On a loop of this target sits an asparagine that a binder can hold from several directions at once, through its backbone as well as its side chain. Beside it is an exposed leucine, and next to both lies a helix with acidic residues, basic residues and a cysteine. The target is biotrophy-associated secreted protein 4 from the fungus Pyricularia, and the binder is an antibody Fv. Everything below, poses and outcomes alike, is a structure prediction model's reading of the interface; nothing was measured in a lab.

Target: MQLSFSAIAILLAFAVNHATADSHQNLVCVRTYPDNNSAENLEATRCACDWLKKNGKCDDCTIWENRLCHSDAKSLDGNEFEDACVRKCPNLGATGSSIPPA

Starting design (HC, then LC): VH: EVQLVQSGAEVKKPGESLRISCKGSGYDFTDYVITWVRQMPGKGLEWMGRIVPKYSLINYSPSFQGHVTISADKSISTAYLQWSSLKASDTAMYYCARIDLYSDPFADYWGQGTLVTVSS VL: DIQMTQSPSSLSASVGDRVTITCRASQSIDDKLNWYQQKPGKAPKLLIYAADTLQSGVPSRFSGSGSGTDFTLTISSLQPEDFATYYCQQVYNPENYTFGQGTKVEIK

This is the structural model for those sequences.
Amino acid sequence: MQLSFSAIAILLAFAVNHATADSHQNLVCVRTYPDNNSAENLEATRCACDWLKKNGKCDDCTIWENRLCHSDAKSLDGNEFEDACVRKCPNLGATGSSIPPA
Amino acid sequence: EVQLVQSGAEVKKPGESLRISCKGSGYDFTDYVITWVRQMPGKGLEWMGRIVPKYSLINYSPSFQGHVTISADKSISTAYLQWSSLKASDTAMYYCARIDLYSDPFADYWGQGTLVTVSS
Amino acid sequence: DIQMTQSPSSLSASVGDRVTITCRASQSIDDKLNWYQQKPGKAPKLLIYAADTLQSGVPSRFSGSGSGTDFTLTISSLQPEDFATYYCQQVYNPENYTFGQGTKVEIK
Repeated sequence: MQLSFSAIAILLAFAVNHATADSHQNLVCVRTYPDNNSAENLEATRCACDWLKKNGKCDDCTIWENRLCHSDAKSLDGNEFEDACVRKCPNLGATGSSIPPA
Repeated sequence: EVQLVQSGAEVKKPGESLRISCKGSGYDFTDYVITWVRQMPGKGLEWMGRIVPKYSLINYSPSFQGHVTISADKSISTAYLQWSSLKASDTAMYYCARIDLYSDPFADYWGQGTLVTVSS
Repeated sequence: DIQMTQSPSSLSASVGDRVTITCRASQSIDDKLNWYQQKPGKAPKLLIYAADTLQSGVPSRFSGSGSGTDFTLTISSLQPEDFATYYCQQVYNPENYTFGQGTKVEIK
């Protein structure tokens, strides 16, 4: 069920459409609730960001604004980041990912 | 070798405070969630809450919210369970256990338990 | 909150018997269910996680099955060391990892 909501959360993150396959500078993990409201999930974002850096998926990733995972090199793969939010860091409650508002 | 070593048994009176500890060794403490489990005499296991020390994220079972405090000190790989005012109904065995932060949640290693006795 | 109901609360069985314990969740928890064994005076021991994955070092006579709301722990041929209390635990909601009430397996 949570993984099904991750697919739905990918669709919510699709508000930026082609983001899941693209490289990004900024991403956040999110939790999407049954009423379709979403909230940024900082702890999952930190965990996913750290995981990607530790595993060679984003060498320059770091947390900016105590809120989002940032890569100057635009090295954040949308699919890998979302997988990290939901499956690599499963104990933190994220259901997907999103491009954070400016 | 992975170990979780809990502080020793406690005999207390109602209204007293208490902090018990769970020290992890043989692994990177910050890669794990620490959970606390109560077992009243002759009863089953009750999930009390957890801490993710890396992020200082704490969750409590509704039954324990406001009654206990969970904390950790990453520098000494130790988690704590604390009461500000014990009740006789707090008499129980208390276990800590670890859960890998980066995998499906399961408690693979457990502390030996801390028996807390609260009596007049 | 997700309630976990085990059946039976206790059972008596002989060495060599096939033992089945069930656990029911009050809502779907996918495969996010663990099984633990506890002997008197000892900490719980993990047997199975993710509903059907056997923990390293656990004898193959233990197996788990199920998904959604209905889960089963099976001991294919009960051994003397298997007399214990067994608990299921849902780990679907990281904010409250509730246990079932336990099933005591006794000899005779």

Binder residues carry the prefix HC or LC and are numbered sequentially along each chain; the others belong to the target. The asparagine is Asn91 and its neighbor is Leu92. In the starting pose, the backbones of HC Asp100, HC Leu101 and HC Ser103 hydrogen-bonded to Asn91, while the side chain of HC Arg50 reached the backbone of Asn91. LC Tyr97 also hydrogen-bonded to Asn91. HC Tyr55 lay across the helix, and LC Glu95 formed a salt bridge with the target's Arg31.

Each mutant was compared with the working design, the best found up to that point.

## Mutant 1: leucine in place of HC Val52

HC Val52, in CDR-H2, packed against the target's Leu92. The mutation kept the side chain greasy and made it slightly larger.

Computed binding went down by a large margin, and the working design stayed as it was. The model did not settle on a placement for the mutant, so its contacts cannot be read. The extra bulk may have been hard to fit beside Leu92.

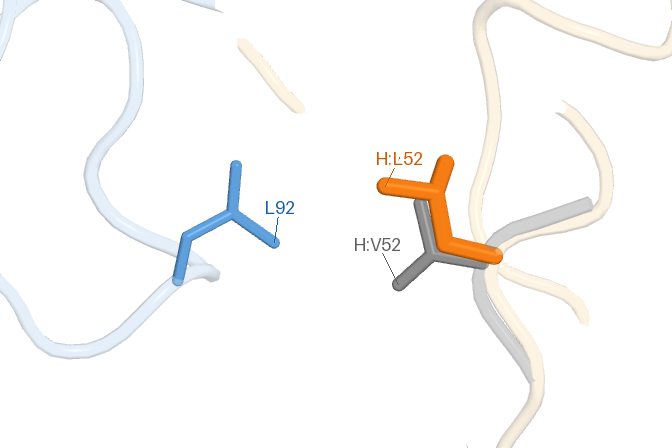
Leucine (orange) in place of HC Val52 (gray), laid onto the earlier design's pose near the target's Leu92 (blue). Only one of the repeated predictions is pictured each time, with dashes for its possible hydrogen bonds; the description keeps to bonds found in a majority of the models.

## Mutant 2: leucine in place of LC Pro94

LC Pro94, in CDR-L3, sat at the rim of the site, grazing the target's Asn91 and Gly93. The mutation exchanged a rigid ring for a longer, more flexible greasy side chain.

This one was expected to enhance affinity, by a plain margin, and it was carried forward. LC Leu94 made light contact with Asn91, Leu92 and Gly93. The added touch on Leu92, greasy against greasy, is a plausible though modest reason.

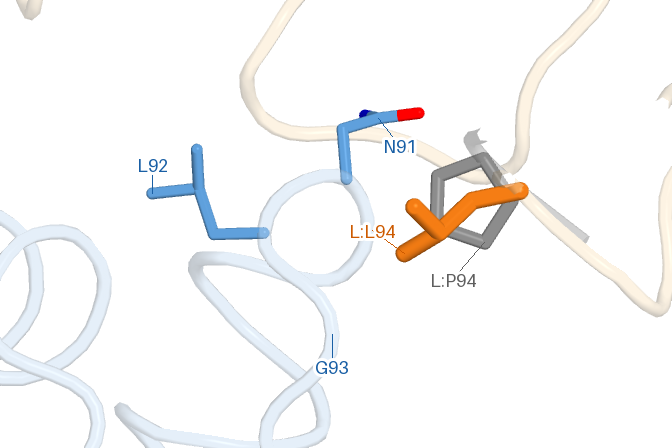
Leucine in place of LC Pro94, with the target's Asn91, Leu92 and Gly93.

## Mutant 3: leucine in place of HC Val52, on the new background

The first mutation was tried again, now with LC Leu94 present. HC Val52 still packed against the target's Leu92.

Again the mutation was expected to reduce affinity greatly, and it was dropped. No reliable pose emerged here either. The new light-chain leucine had not made the larger side chain acceptable, which fits the idea of a size limit at this position.

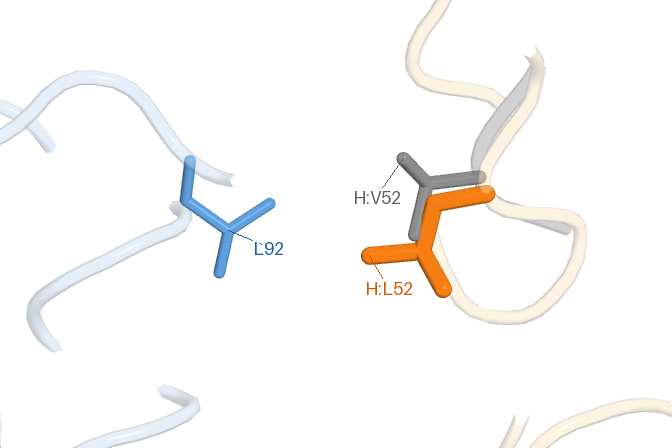
Leucine in place of HC Val52, close to the target's Leu92.

## Mutant 4: threonine in place of HC Leu101

HC Leu101, in CDR-H3, did two jobs: its backbone hydrogen-bonded to the target's Asn91, and its side chain packed against Leu92. Threonine is smaller and carries a hydroxyl group.

Computed binding dropped sharply, so HC Leu101 stayed. The model gave no dependable placement for the mutant. The likely cost was greasy surface facing Leu92, since a mutation of the side chain leaves the backbone's own hydrogen-bonding groups in place.

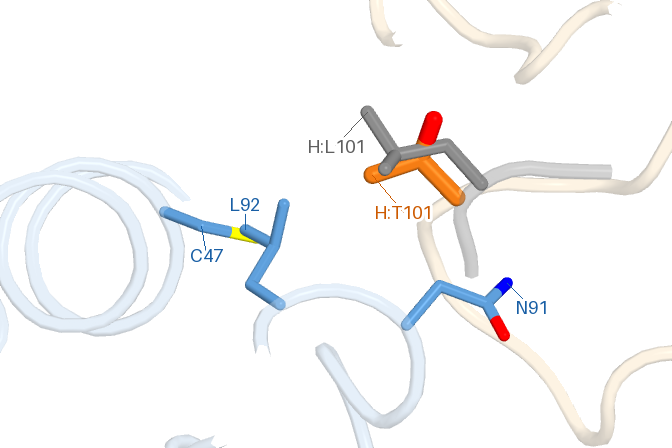
Threonine in place of HC Leu101, with the target's Cys47, Asn91 and Leu92.

## Mutant 5: arginine in place of HC Tyr55

HC Tyr55, in CDR-H2, had the widest reach of any binder residue. It packed against the target's Glu43, Arg46, Cys47 and Leu92, and its side chain hydrogen-bonded to the backbone of Cys47. Arginine is long and positively charged, with an acidic residue and a basic one both nearby.

The mutant was expected to reduce affinity by a large margin, and the working design was kept. Its pose was too uncertain to show replacement contacts. Arginine lacks the aromatic ring that had covered this mixed surface, which may be what counted.

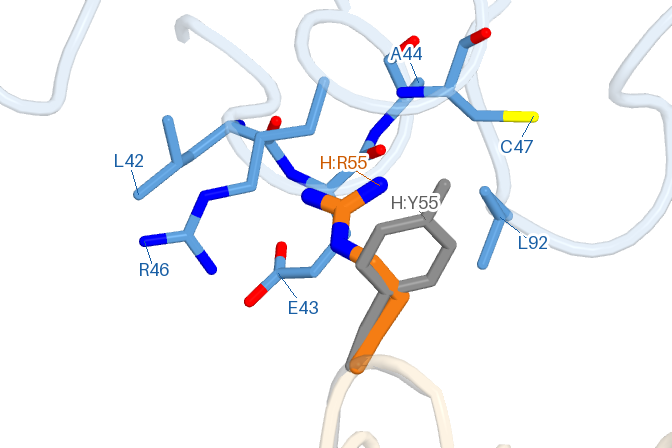
Arginine in place of HC Tyr55, laid onto the earlier design's pose, with the target's Leu42, Glu43, Ala44, Arg46, Cys47 and Leu92.

## Mutant 6: serine in place of HC Tyr102

HC Tyr102, in CDR-H3, packed against the target's Cys47. Serine kept a hydroxyl group but removed the ring.

Computed binding fell steeply, and the mutation was not kept. Once more the model could not commit to a pose. Serine is probably too small to fill the space the tyrosine had occupied against Cys47.

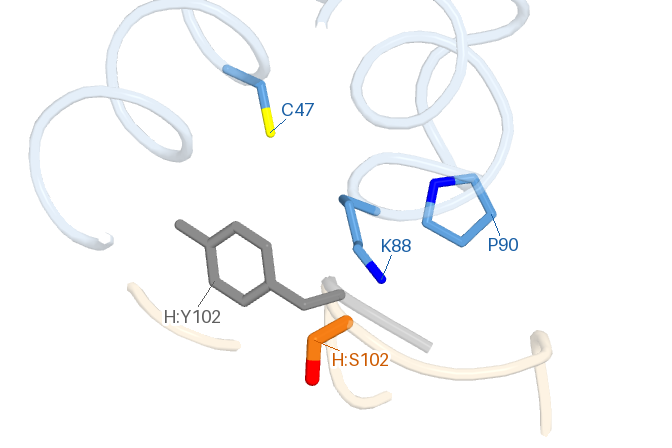
Serine in place of HC Tyr102, laid onto the earlier design's pose, with the target's Cys47, Lys88 and Pro90.

## Mutant 7: isoleucine in place of LC Tyr97

LC Tyr97, in CDR-L3, had hydrogen-bonded to the target's Asn91 in the starting design. In the working design it only brushed that residue. Isoleucine is smaller and cannot hydrogen-bond through its side chain.

Computed binding went up plainly, and the mutant became the working design. LC Ile97 had no lasting contact with the target, but LC Leu94 now packed against Asn91. Perhaps the smaller side chain let its neighbor settle closer.

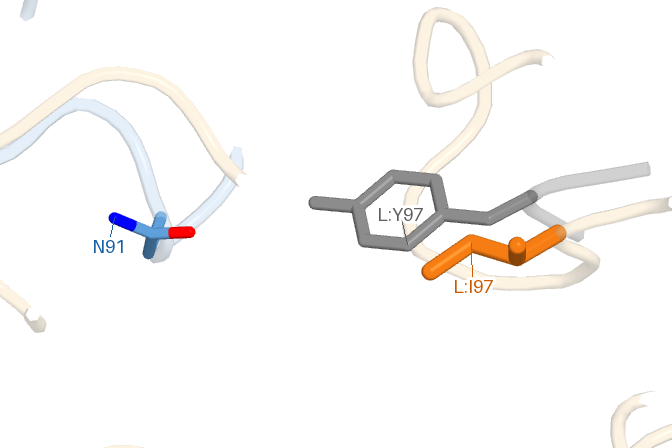
Isoleucine in place of LC Tyr97, with the target's Asn91.

## Mutant 8: aspartate in place of HC Pro53

HC Pro53, in CDR-H2, had no steady contact with the target. The mutation put a flexible, negatively charged residue two positions before HC Tyr55.

The mutant was expected to enhance affinity, again plainly, and it was carried forward. Yet HC Asp53 made no steady contact either, and HC Tyr55 lost its hydrogen bond to the backbone of Cys47. The contacts do not explain the gain.

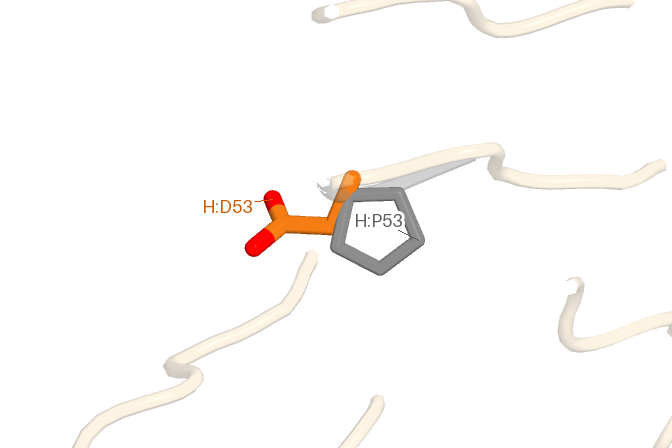
Aspartate in place of HC Pro53, with no target residue close enough to be drawn.

## Mutant 9: leucine in place of HC Val52, on the newest background

The working design now carried LC Leu94, LC Ile97 and HC Asp53. HC Val52 still packed against the target's Leu92, and the same mutation was tested there.

Computed binding went down heavily, leaving the working design in place. This time the contacts could be read. HC Leu52 only skimmed Leu92, and HC Val33 no longer packed against Asn91. HC Leu101 gained packing on Cys47, and HC Tyr102 gained it on Trp51. The larger side chain seems to have fitted worse, not better.

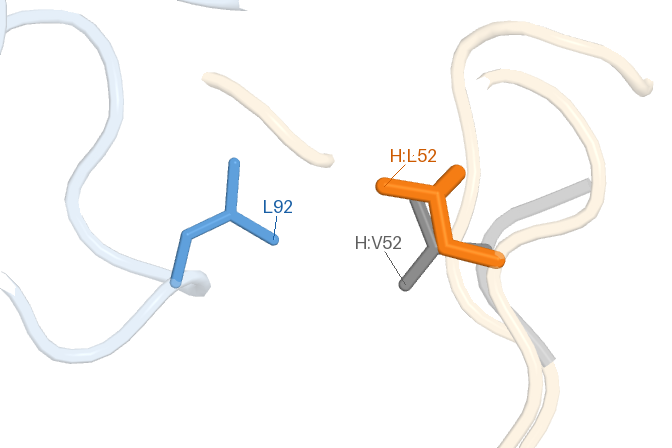
Leucine in place of HC Val52, with the target's Leu92.

## Mutant 10: glutamine in place of HC Tyr102

HC Tyr102 still packed against the target's Cys47. Glutamine is longer than serine, but polar and not aromatic.

A large drop in predicted affinity followed, and the tyrosine stayed. HC Gln102 made only faint contacts with Trp51, Lys88, Pro90 and Asn91, and HC Leu57 lost its packing on Glu43. As with serine, the missing aromatic surface is the likeliest cause.

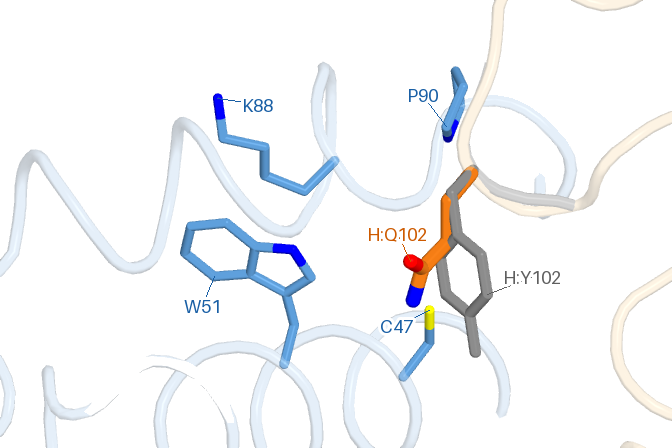
Glutamine in place of HC Tyr102, with the target's Cys47, Trp51, Lys88 and Pro90.

## Mutant 11: aspartate in place of HC Tyr55

In the working design, HC Tyr55 packed against the target's Glu43, Arg46, Cys47 and Leu92 and hydrogen-bonded to Asp50. Aspartate is short and negatively charged.

The mutant was expected to reduce affinity severely, and it was set aside. The model offered no trustworthy pose. Aspartate has no ring to cover the patch, and its charge would be unwelcome near Glu43 and Asp50.

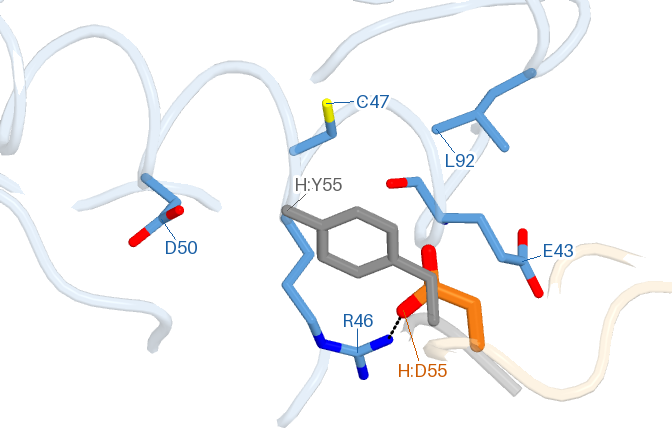
Aspartate in place of HC Tyr55, with the target's Glu43, Arg46, Cys47, Asp50 and Leu92.

## Mutant 12: glycine in place of LC Leu94

LC Leu94 now packed against the target's Asn91. Glycine removed its side chain altogether.

Computed binding fell far below that of the working design, so the leucine remained. LC Gly94 kept only slight contact with Pro90 and Asn91. With no side chain, it had little to pack with.

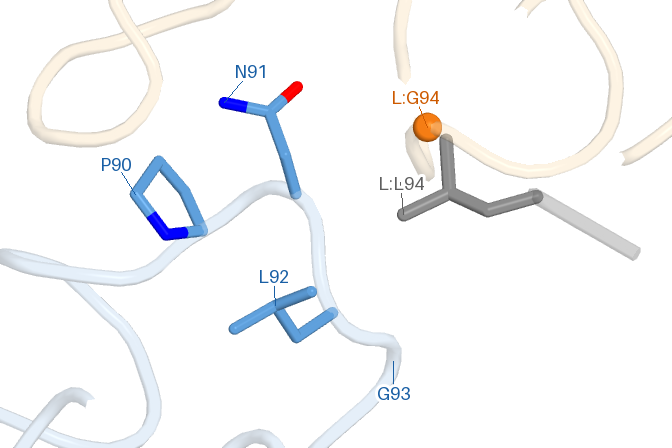
Glycine in place of LC Leu94, with the target's Pro90, Asn91, Leu92 and Gly93.

## Mutant 13: alanine in place of HC Tyr55

Alanine cut HC Tyr55 back to a stub, removing both its packing on Glu43, Arg46, Cys47 and Leu92 and its hydrogen bond to Asp50.

Predicted affinity was much lower, and the mutation was rejected. The whole pose shifted, leaving HC Ala55 in marginal contact with Leu92. HC Lys54 packed against Glu43 and moved away from the target's own Lys54, HC Leu101 packed against Asn91, and LC Leu94 against Pro90. But HC Arg50 lost its hydrogen bond to the backbone of Asn91, and HC Val52 its packing on Leu92. The large ring may help hold the pose in place.

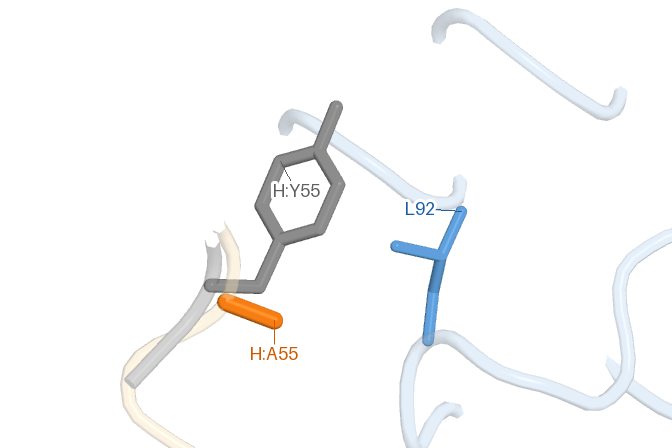
Alanine in place of HC Tyr55, the old binder laid onto the new pose, with the target's Leu92.

## Mutant 14: glutamine in place of HC Tyr55

Glutamine could still hydrogen-bond where HC Tyr55 had packed and bonded to Asp50, but it had no ring.

Computed binding went down plainly, though less drastically than with the other replacements tried here so far, and the working design held. The pose shifted again. HC Gln55 hydrogen-bonded to Asn41 and to the backbone of Leu92, and packed against Glu43 and Leu92. HC Lys54 packed against Glu43, HC Leu101 against Asn91, and HC Tyr102 hydrogen-bonded to Glu43. Lost were the packing of HC Val33 on Asn91 and of HC Val52 on Leu92, and the hydrogen bond from HC Arg50 to the backbone of Asn91. New polar contacts apparently made up for only part of the loss.

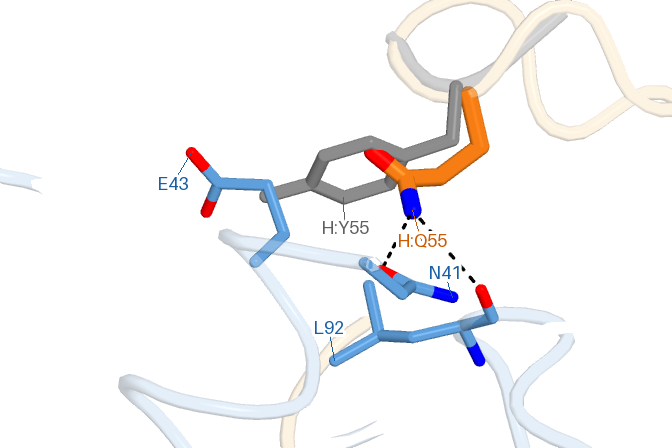
Glutamine in place of HC Tyr55, the old binder laid onto the new pose, with the target's Asn41, Glu43 and Leu92.

## Mutant 15: leucine in place of HC Tyr55

Leucine offered greasy bulk in place of HC Tyr55, without the ring or the hydroxyl that had served Glu43, Arg46, Cys47, Leu92 and Asp50.

It was expected to reduce affinity by a wide margin, and HC Tyr55 stayed. No firm pose came out. Greasiness alone was probably not enough on a patch that is partly charged.

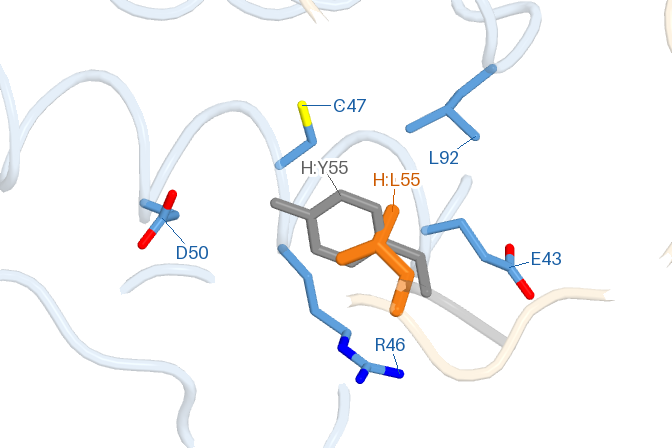
Leucine in place of HC Tyr55, with the target's Glu43, Arg46, Cys47, Asp50 and Leu92.

## The design that came out ahead

The best design was the one set by mutant 8, carrying LC Leu94, LC Ile97 and HC Asp53. Its computed binding was far better than the starting design's, and its predicted interface was confident.

Final design (HC, then LC): VH: EVQLVQSGAEVKKPGESLRISCKGSGYDFTDYVITWVRQMPGKGLEWMGRIVDKYSLINYSPSFQGHVTISADKSISTAYLQWSSLKASDTAMYYCARIDLYSDPFADYWGQGTLVTVSS VL: DIQMTQSPSSLSASVGDRVTITCRASQSIDDKLNWYQQKPGKAPKLLIYAADTLQSGVPSRFSGSGSGTDFTLTISSLQPEDFATYYCQQVYNLENITFGQGTKVEIK

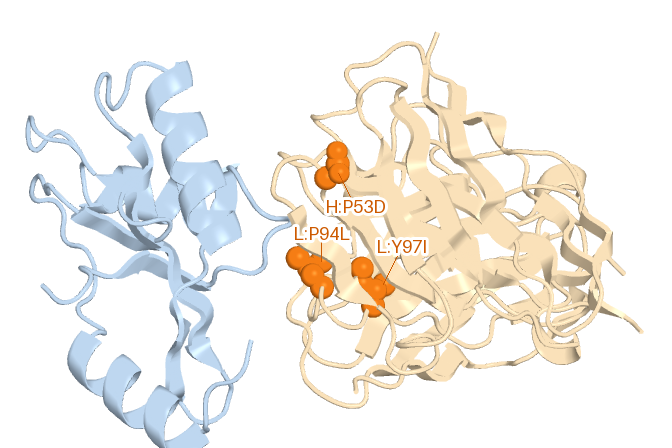
The whole final complex, target pale blue and binder pale orange, with the side chains that differ from the start as orange spheres.

## What this target wants from a binder

The predictions favor a large aromatic residue at HC 55, over the target's Glu43, Arg46, Cys47 and Leu92. Arginine, aspartate, alanine, glutamine and leucine all did worse there, glutamine least badly. They also favor tyrosine at HC 102, against Cys47, where serine and glutamine both failed to replace it.

Around Leu92, they favor compact, greasy side chains: valine rather than leucine at HC 52, on three backgrounds, and leucine rather than threonine at HC 101. At the light-chain edge, leucine at LC 94 was preferred to proline and, later, to glycine. Isoleucine was preferred to tyrosine at LC 97, perhaps through its effect on LC Leu94. Aspartate at HC 53 helped for reasons the contacts do not show.

Asn91 is best kept well held, by the backbones of HC Asp100, HC Leu101 and HC Ser103 and the side chain of HC Arg50. The LC Glu95 salt bridge with Arg31 also looks worth keeping, though neither it nor HC Arg50 was tested by mutation. HC Lys54, close to the target's Lys54 with the same charge, is an untested place to look next. What the predictions advise against is trimming the two heavy-chain tyrosines or adding bulk at HC 52.